Student: The target is a fumarylacetoacetase-like C-terminal domain-containing protein from Alphaproteobacteria: MSGPLDDPRLARGMAAQAELRRKALAEGARPIGWKVGFGAPAGLAKLKITAPIVGFLLDRNVLASGATVPLSRFAMPVAEPEVAVEMGSDLPGGSDEAAAAAAIATLGPAIELADFAPLDDPEAILSGNIFQRHVIFGPRLPRPGGDTSGLVSTVTRNGAEVPAPDDVTANTGRIVTIVRHVADTLAAIGETLRAGDVIIAGSITPPLILNPEDRELVNALSPIGEVAVRFS

The starting design, a 79-residue minibinder, is: MKFFFDIFDDDEKNFYKKVYKVDKELRKLYKEYKNFSPDQKALFNAIYYKFSDAAMFDDEDAMDEVLILLEEFKKFKKQ

Where do they meet?

Tutor: Mainly two binder helices and nearby loops cover a proline-rich target surface, including F74 to P77, R157 to P163, and P206 to D214. Every structure and outcome here is a model's prediction, with nothing measured. Mutations are always in the binder, and the start is our initial lead.

Student: A55 in helix 2 rests against target I209, and M56 against target V78, F116, P207 and I209. Does A55V with M56R damage the interface?

Tutor: Yes, predicted binding suffers badly, and no reliable complex emerges. Arginine probably puts a charge into a greasy patch, though valine could also crowd I209.

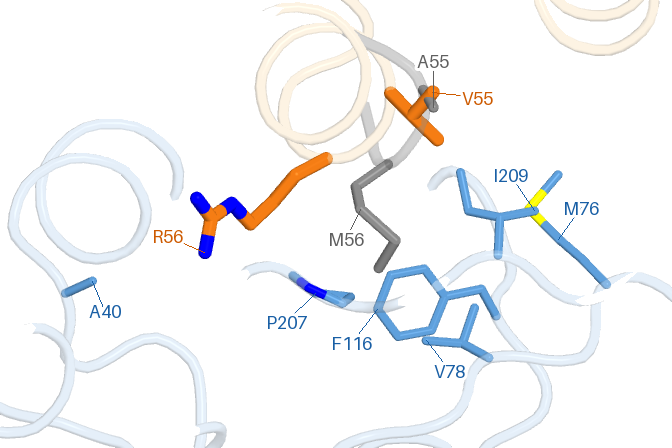
Binder M56R and A55V near target F116, P207 and I209, with old side chains gray, new ones orange and target residues blue. In every panel, a dashed line is a polar contact in that particular model; the discussion ignores those that don't recur across predictions.

Student: M1 grazes target S72, and Y16 in helix 1 contacts target M76. Should M1S with Y16W be avoided?

Tutor: Yes, predicted binding drops steeply, leaving no trustworthy placement. Tryptophan may be too bulky beside M76, but it isn't tested alone.

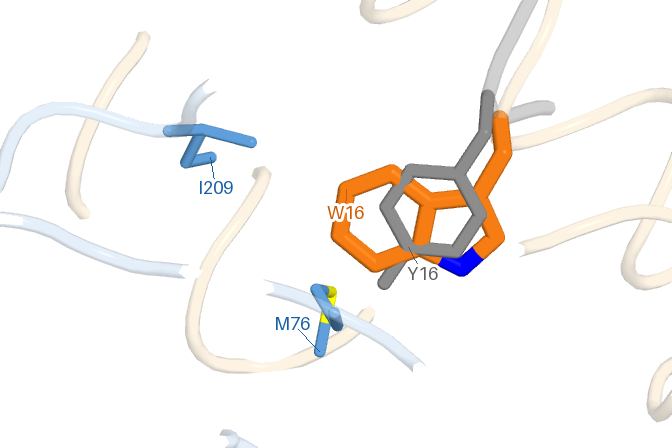
Binder Y16W near target M76 and I209.

Student: In helix 2, L43 has no lasting target contact, while Y49 touches target P206 and hydrogen-bonds to target N171. Does L43I with Y49H compromise binding?

Tutor: Yes, severely in the prediction, with no dependable docking. The shorter histidine may not reach both partners, or isoleucine may disturb the helix.

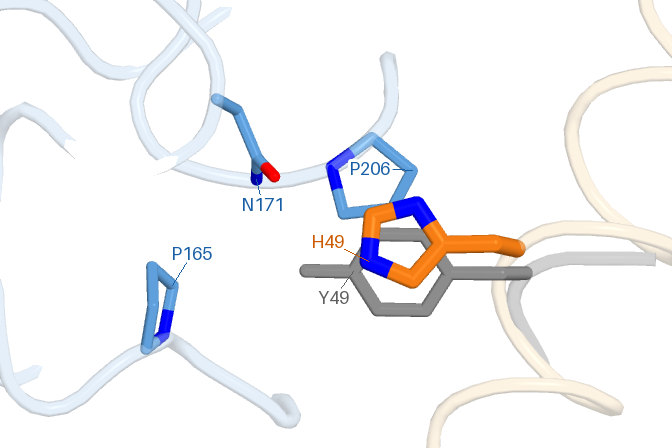
Binder Y49H near target N171 and P206.

Student: K24 in helix 1 forms a salt bridge with target E213. If K24L were built, would it beat the current lead?

Tutor: Probably not; they'd be about even. Leucine finds no steady partner, while binder F4 gains contact with target L210. The salt bridge seems dispensable, and the start stays.

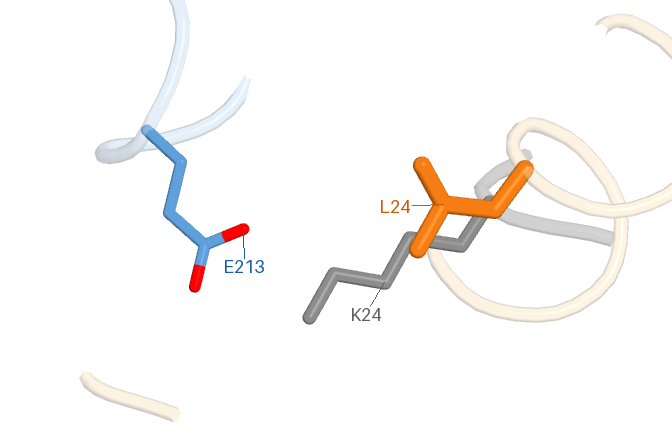
Binder K24L near target E213.

Student: Loop residue F4 lies against target P77, N211 and P212, and Y48 in helix 2 against target P163 and P206. Is F4W with Y48S an upgrade or a downgrade?

Tutor: A large predicted downgrade, with no credible complex. Serine would uncover the prolines, and tryptophan may not fit; either could be responsible.

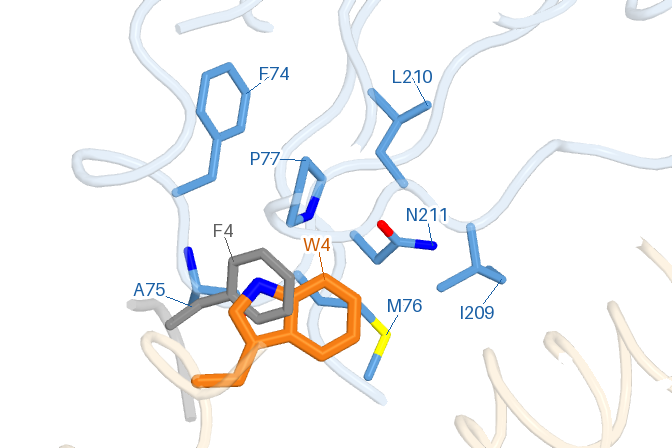
Binder F4W near target P77 and N211.

Student: Y30 in helix 1 covers target E161 to P163 and hydrogen-bonds to V162's backbone. S52 in helix 2 touches target P206 and hydrogen-bonds to P207's backbone. After Y30F with S52Y, does the binder attach better?

Tutor: No, it is predicted to attach far less well, and its position becomes uncertain. Phenylalanine lacks the bonding hydroxyl, and tyrosine probably overfills serine's space.

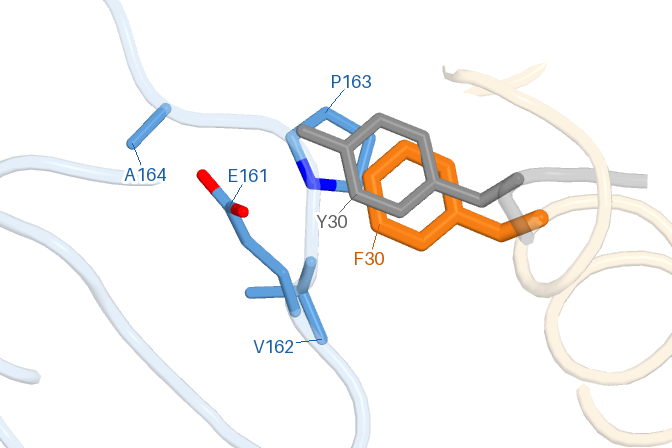
Binder Y30F near target E161, V162 and P163.

Student: S52 has that backbone bond, and neighbouring D53 touches target A42. Does S52L with D53I damage the interface?

Tutor: Yes, binding likely suffers greatly, with no reliable arrangement found. Losing serine's bond and adding bulk is again a plausible cause, though D53I may contribute.

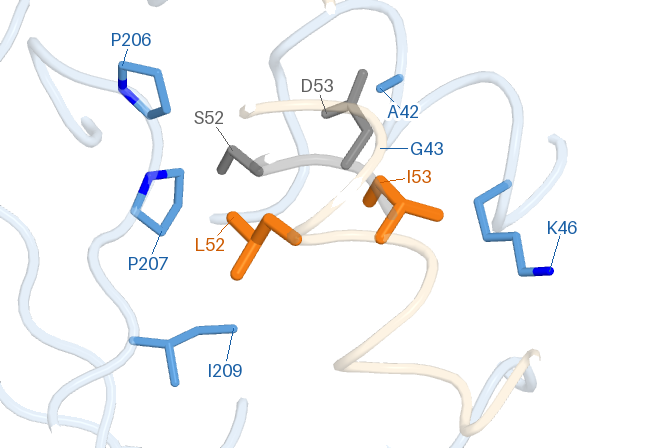
Binder S52L and D53I near target A42, P206 and P207.

Student: F4 sits against target P77, N211 and P212, and K24 pairs with target E213. Should F4N with K24L be avoided?

Tutor: No, it boosts predicted binding and becomes the current lead. N4 forms a backbone-to-backbone hydrogen bond with target F74, and L24 meets target N211. Binder F3 and F8 gain target L210 and A75 respectively, and binder R27 pairs with target D214. Since K24L alone is neutral, F4N probably drives the gain, perhaps by letting the loop resettle.

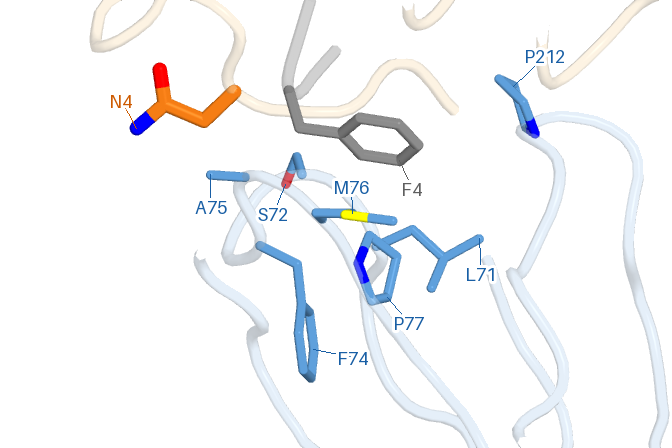
Binder F4N near target F74, P77 and P212.

Student: Loop residue F5 brushes target A75, and Y48 covers target P163 and P206. Does F5A with Y48L compromise binding relative to the current lead?

Tutor: Yes, the prediction is weaker. A5 has no steady contact, and L48 keeps both prolines, but the binder shifts, gaining some contacts and losing others at target A75, E161 and P212. Tyrosine's ring may help seat it, though F5A could matter too.

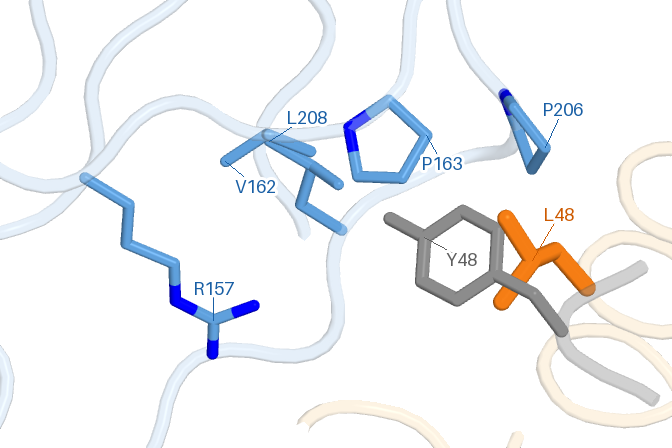
Binder Y48L near target P163 and P206.

Student: L24 touches target N211. R27, also in helix 1, pairs with target D214 but lies against the like-charged target R157. Would L24V with R27L beat the current lead?

Tutor: Probably not; it would fall short. V24 scarcely reaches N211, and L27 keeps R157 but loses the salt bridge. Shorter reach and the missing polar partner may outweigh the relieved repulsion.

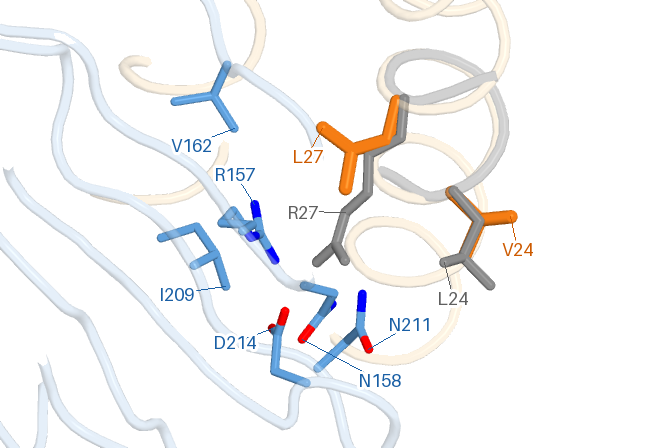
Binder R27L and L24V near target R157, N211 and D214.

Student: Y49 bonds to target N171 and touches P206, while F57 in helix 2 contacts target F38, A42 and K46. Is Y49F with F57Y an upgrade or a downgrade?

Tutor: A large predicted downgrade. F49 keeps its packing but loses the bond. Y57 leaves F38 and A42 for target F116 and P118, hydrogen-bonding to target L119's backbone, and binder Y20 loses its packing on target N211 and P212. Either hydroxyl change could be costly.

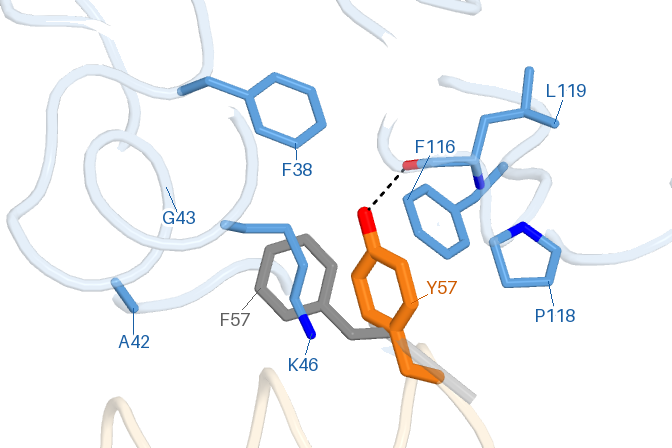
Binder F57Y near target F38, K46, P118 and L119.

Student: D23 in helix 1 forms a salt bridge with target R157, and R27 touches R157 and pairs with target D214. After D23E with R27Y, does the binder attach better?

Tutor: No, less well in the model. E23 keeps its bridge and contacts target N211. Y27 hydrogen-bonds to target N158 but gives up R157 and D214. Contacts reshuffle elsewhere, so the larger side chains may nudge the helix.

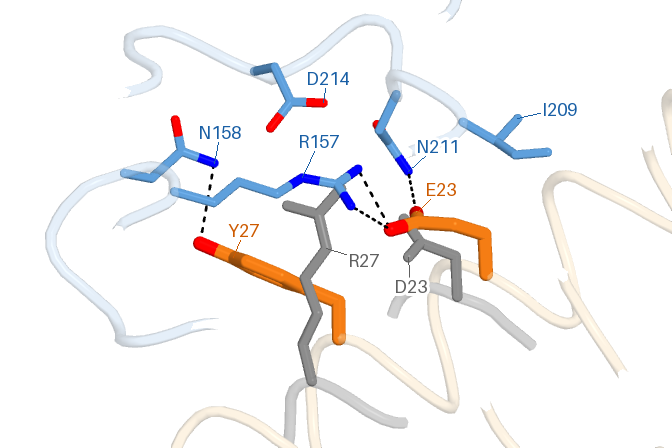
Binder D23E and R27Y near target R157, N158 and N211.

Student: Loop residue I7 rests on target A75, and V19 in helix 1 grazes target I209. Does I7V with V19Q damage the interface?

Tutor: Yes, predicted binding suffers heavily, with no convincing complex. Such modest contacts don't explain so large a loss.

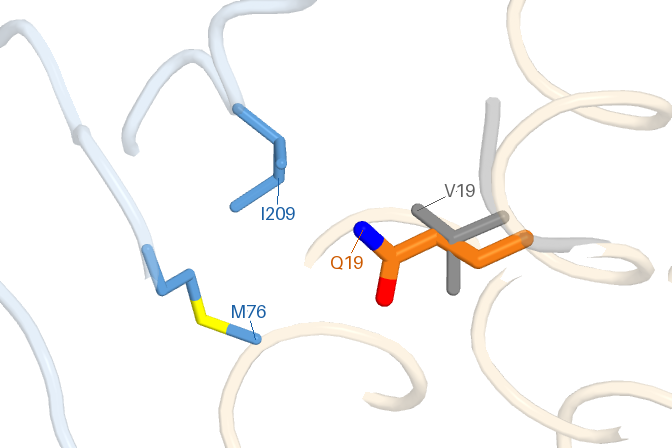
Binder V19Q near target M76 and I209.

Student: F57 contacts target F38, A42 and K46. Should F57V be avoided?

Tutor: Yes, predicted binding plummets, and the binder finds no secure position. This single mutation shows that position 57 matters; valine is presumably too small to span that patch.

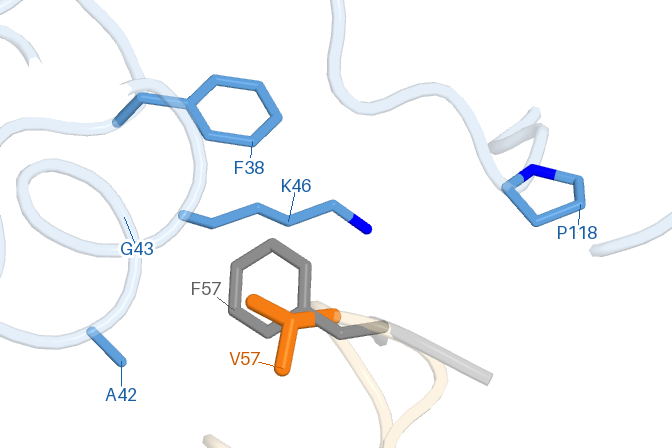
Binder F57V near target F38, A42 and K46.

Student: D58, in the loop after helix 2, touches target P118. Does D58F compromise binding?

Tutor: No, it's a predicted improvement and becomes the current lead. F58 keeps P118 and adds target M76 and A117. An aromatic ring likely suits these nonpolar neighbours better than a carboxylate, which prefers water.

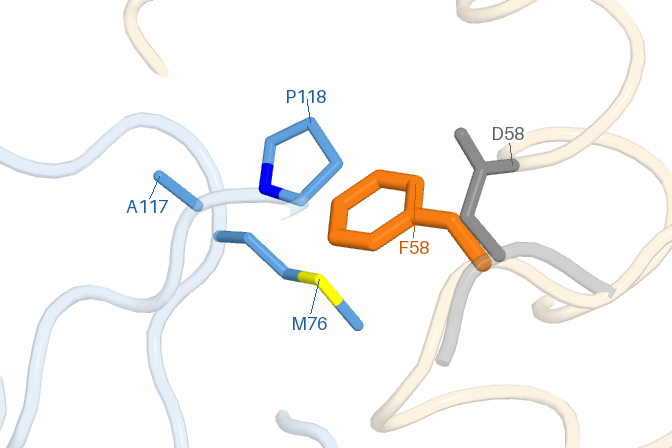
Binder D58F near target M76, A117 and P118.

Student: Y16 contacts target M76, and R27 still sits between target R157 and D214. Would Y16L with R27Q beat the current lead?

Tutor: Most likely, yes, so both carry forward. L16 keeps M76, and binder F8 gains target M76 and P118, perhaps using the freed room. Q27 loses the salt bridge but lies against R157 without repulsion and hydrogen-bonds to target N158. Neither leucine nor tyrosine does both, though the credit can't be split between these two mutations.

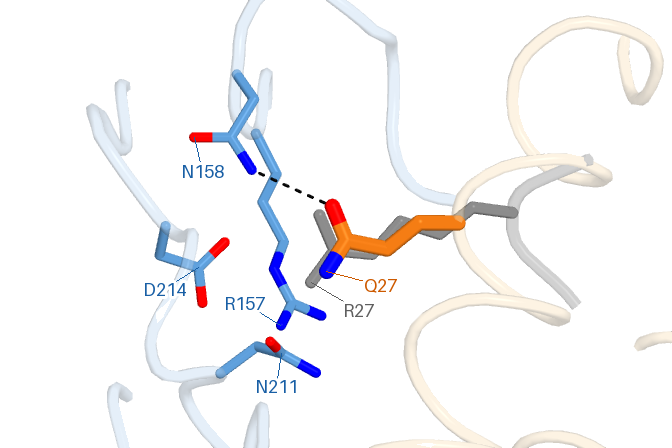
Binder R27Q near target R157, N158 and D214.

Student: D23 pairs with target R157, bonds to N211 and sits near the like-charged D214. S52 bonds to target P207's backbone. Is D23N with S52A an upgrade or a downgrade?

Tutor: A predicted downgrade. N23 hydrogen-bonds to target N211 and I209's backbone but forfeits the salt bridge, while A52 only skims target P206 and P207. The lost bridge and serine bond probably outweigh the gains.

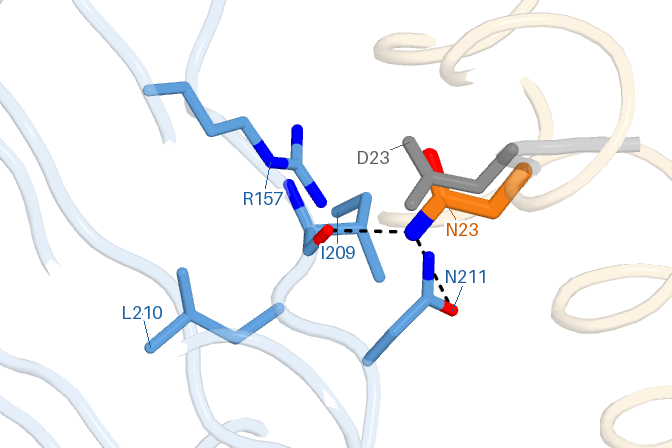
Binder D23N near target R157, I209 and N211.

Student: K2 brushes target L71 and S72, and M56 contacts target F116 and P207. After K2G with M56I, does the binder attach better?

Tutor: No, about as before in the prediction, so the current lead stays. G2 makes only glancing contacts, and I56 keeps F116 while losing P207. Another hydrophobic side chain seems tolerable there.

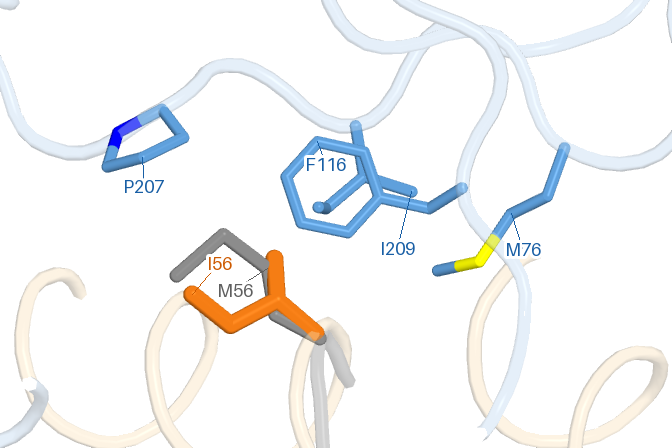
Binder M56I near target F116 and P207.

Student: Which design is best overall?

Tutor: The one carrying F4N, Y16L, K24L, R27Q and D58F, with a confidently modelled interface and predicted binding far better than the start: MKFNFDIFDDDEKNFLKKVYKVDLELQKLYKEYKNFSPDQKALFNAIYYKFSDAAMFFDEDAMDEVLILLEEFKKFKKQ

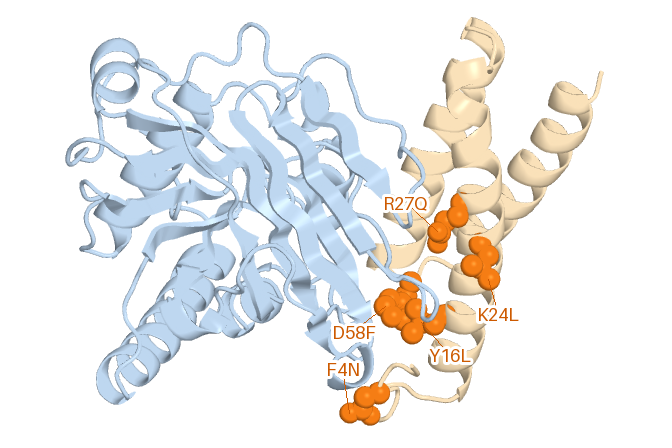
The final complex, with the target pale blue, the binder pale orange and side chains that differ from the start as orange spheres.

Student: So what does this target want from a binder?

Tutor: The predictions favor nonpolar cover for its exposed hydrophobic patches. The clearest cases are binder F57 against target F38 and K46, and binder F58 against target M76 and P118. They also favor asparagine at binder position 4, whose backbone bonds to target F74.

Paired mutations give less certain support to leucine at binder 16 and 24, a hydrophobic residue at 56, and tyrosines at 30, 48 and 49 along the target's prolines. The favored polar anchors are binder D23 for target R157, Q27 for target N158, and S52 for target P207's backbone.

Avoid shrinking binder F57 to valine. More tentatively, avoid charge at 56, bulk at 16 or 52, and removing the hydroxyls at 30, 49 and 52.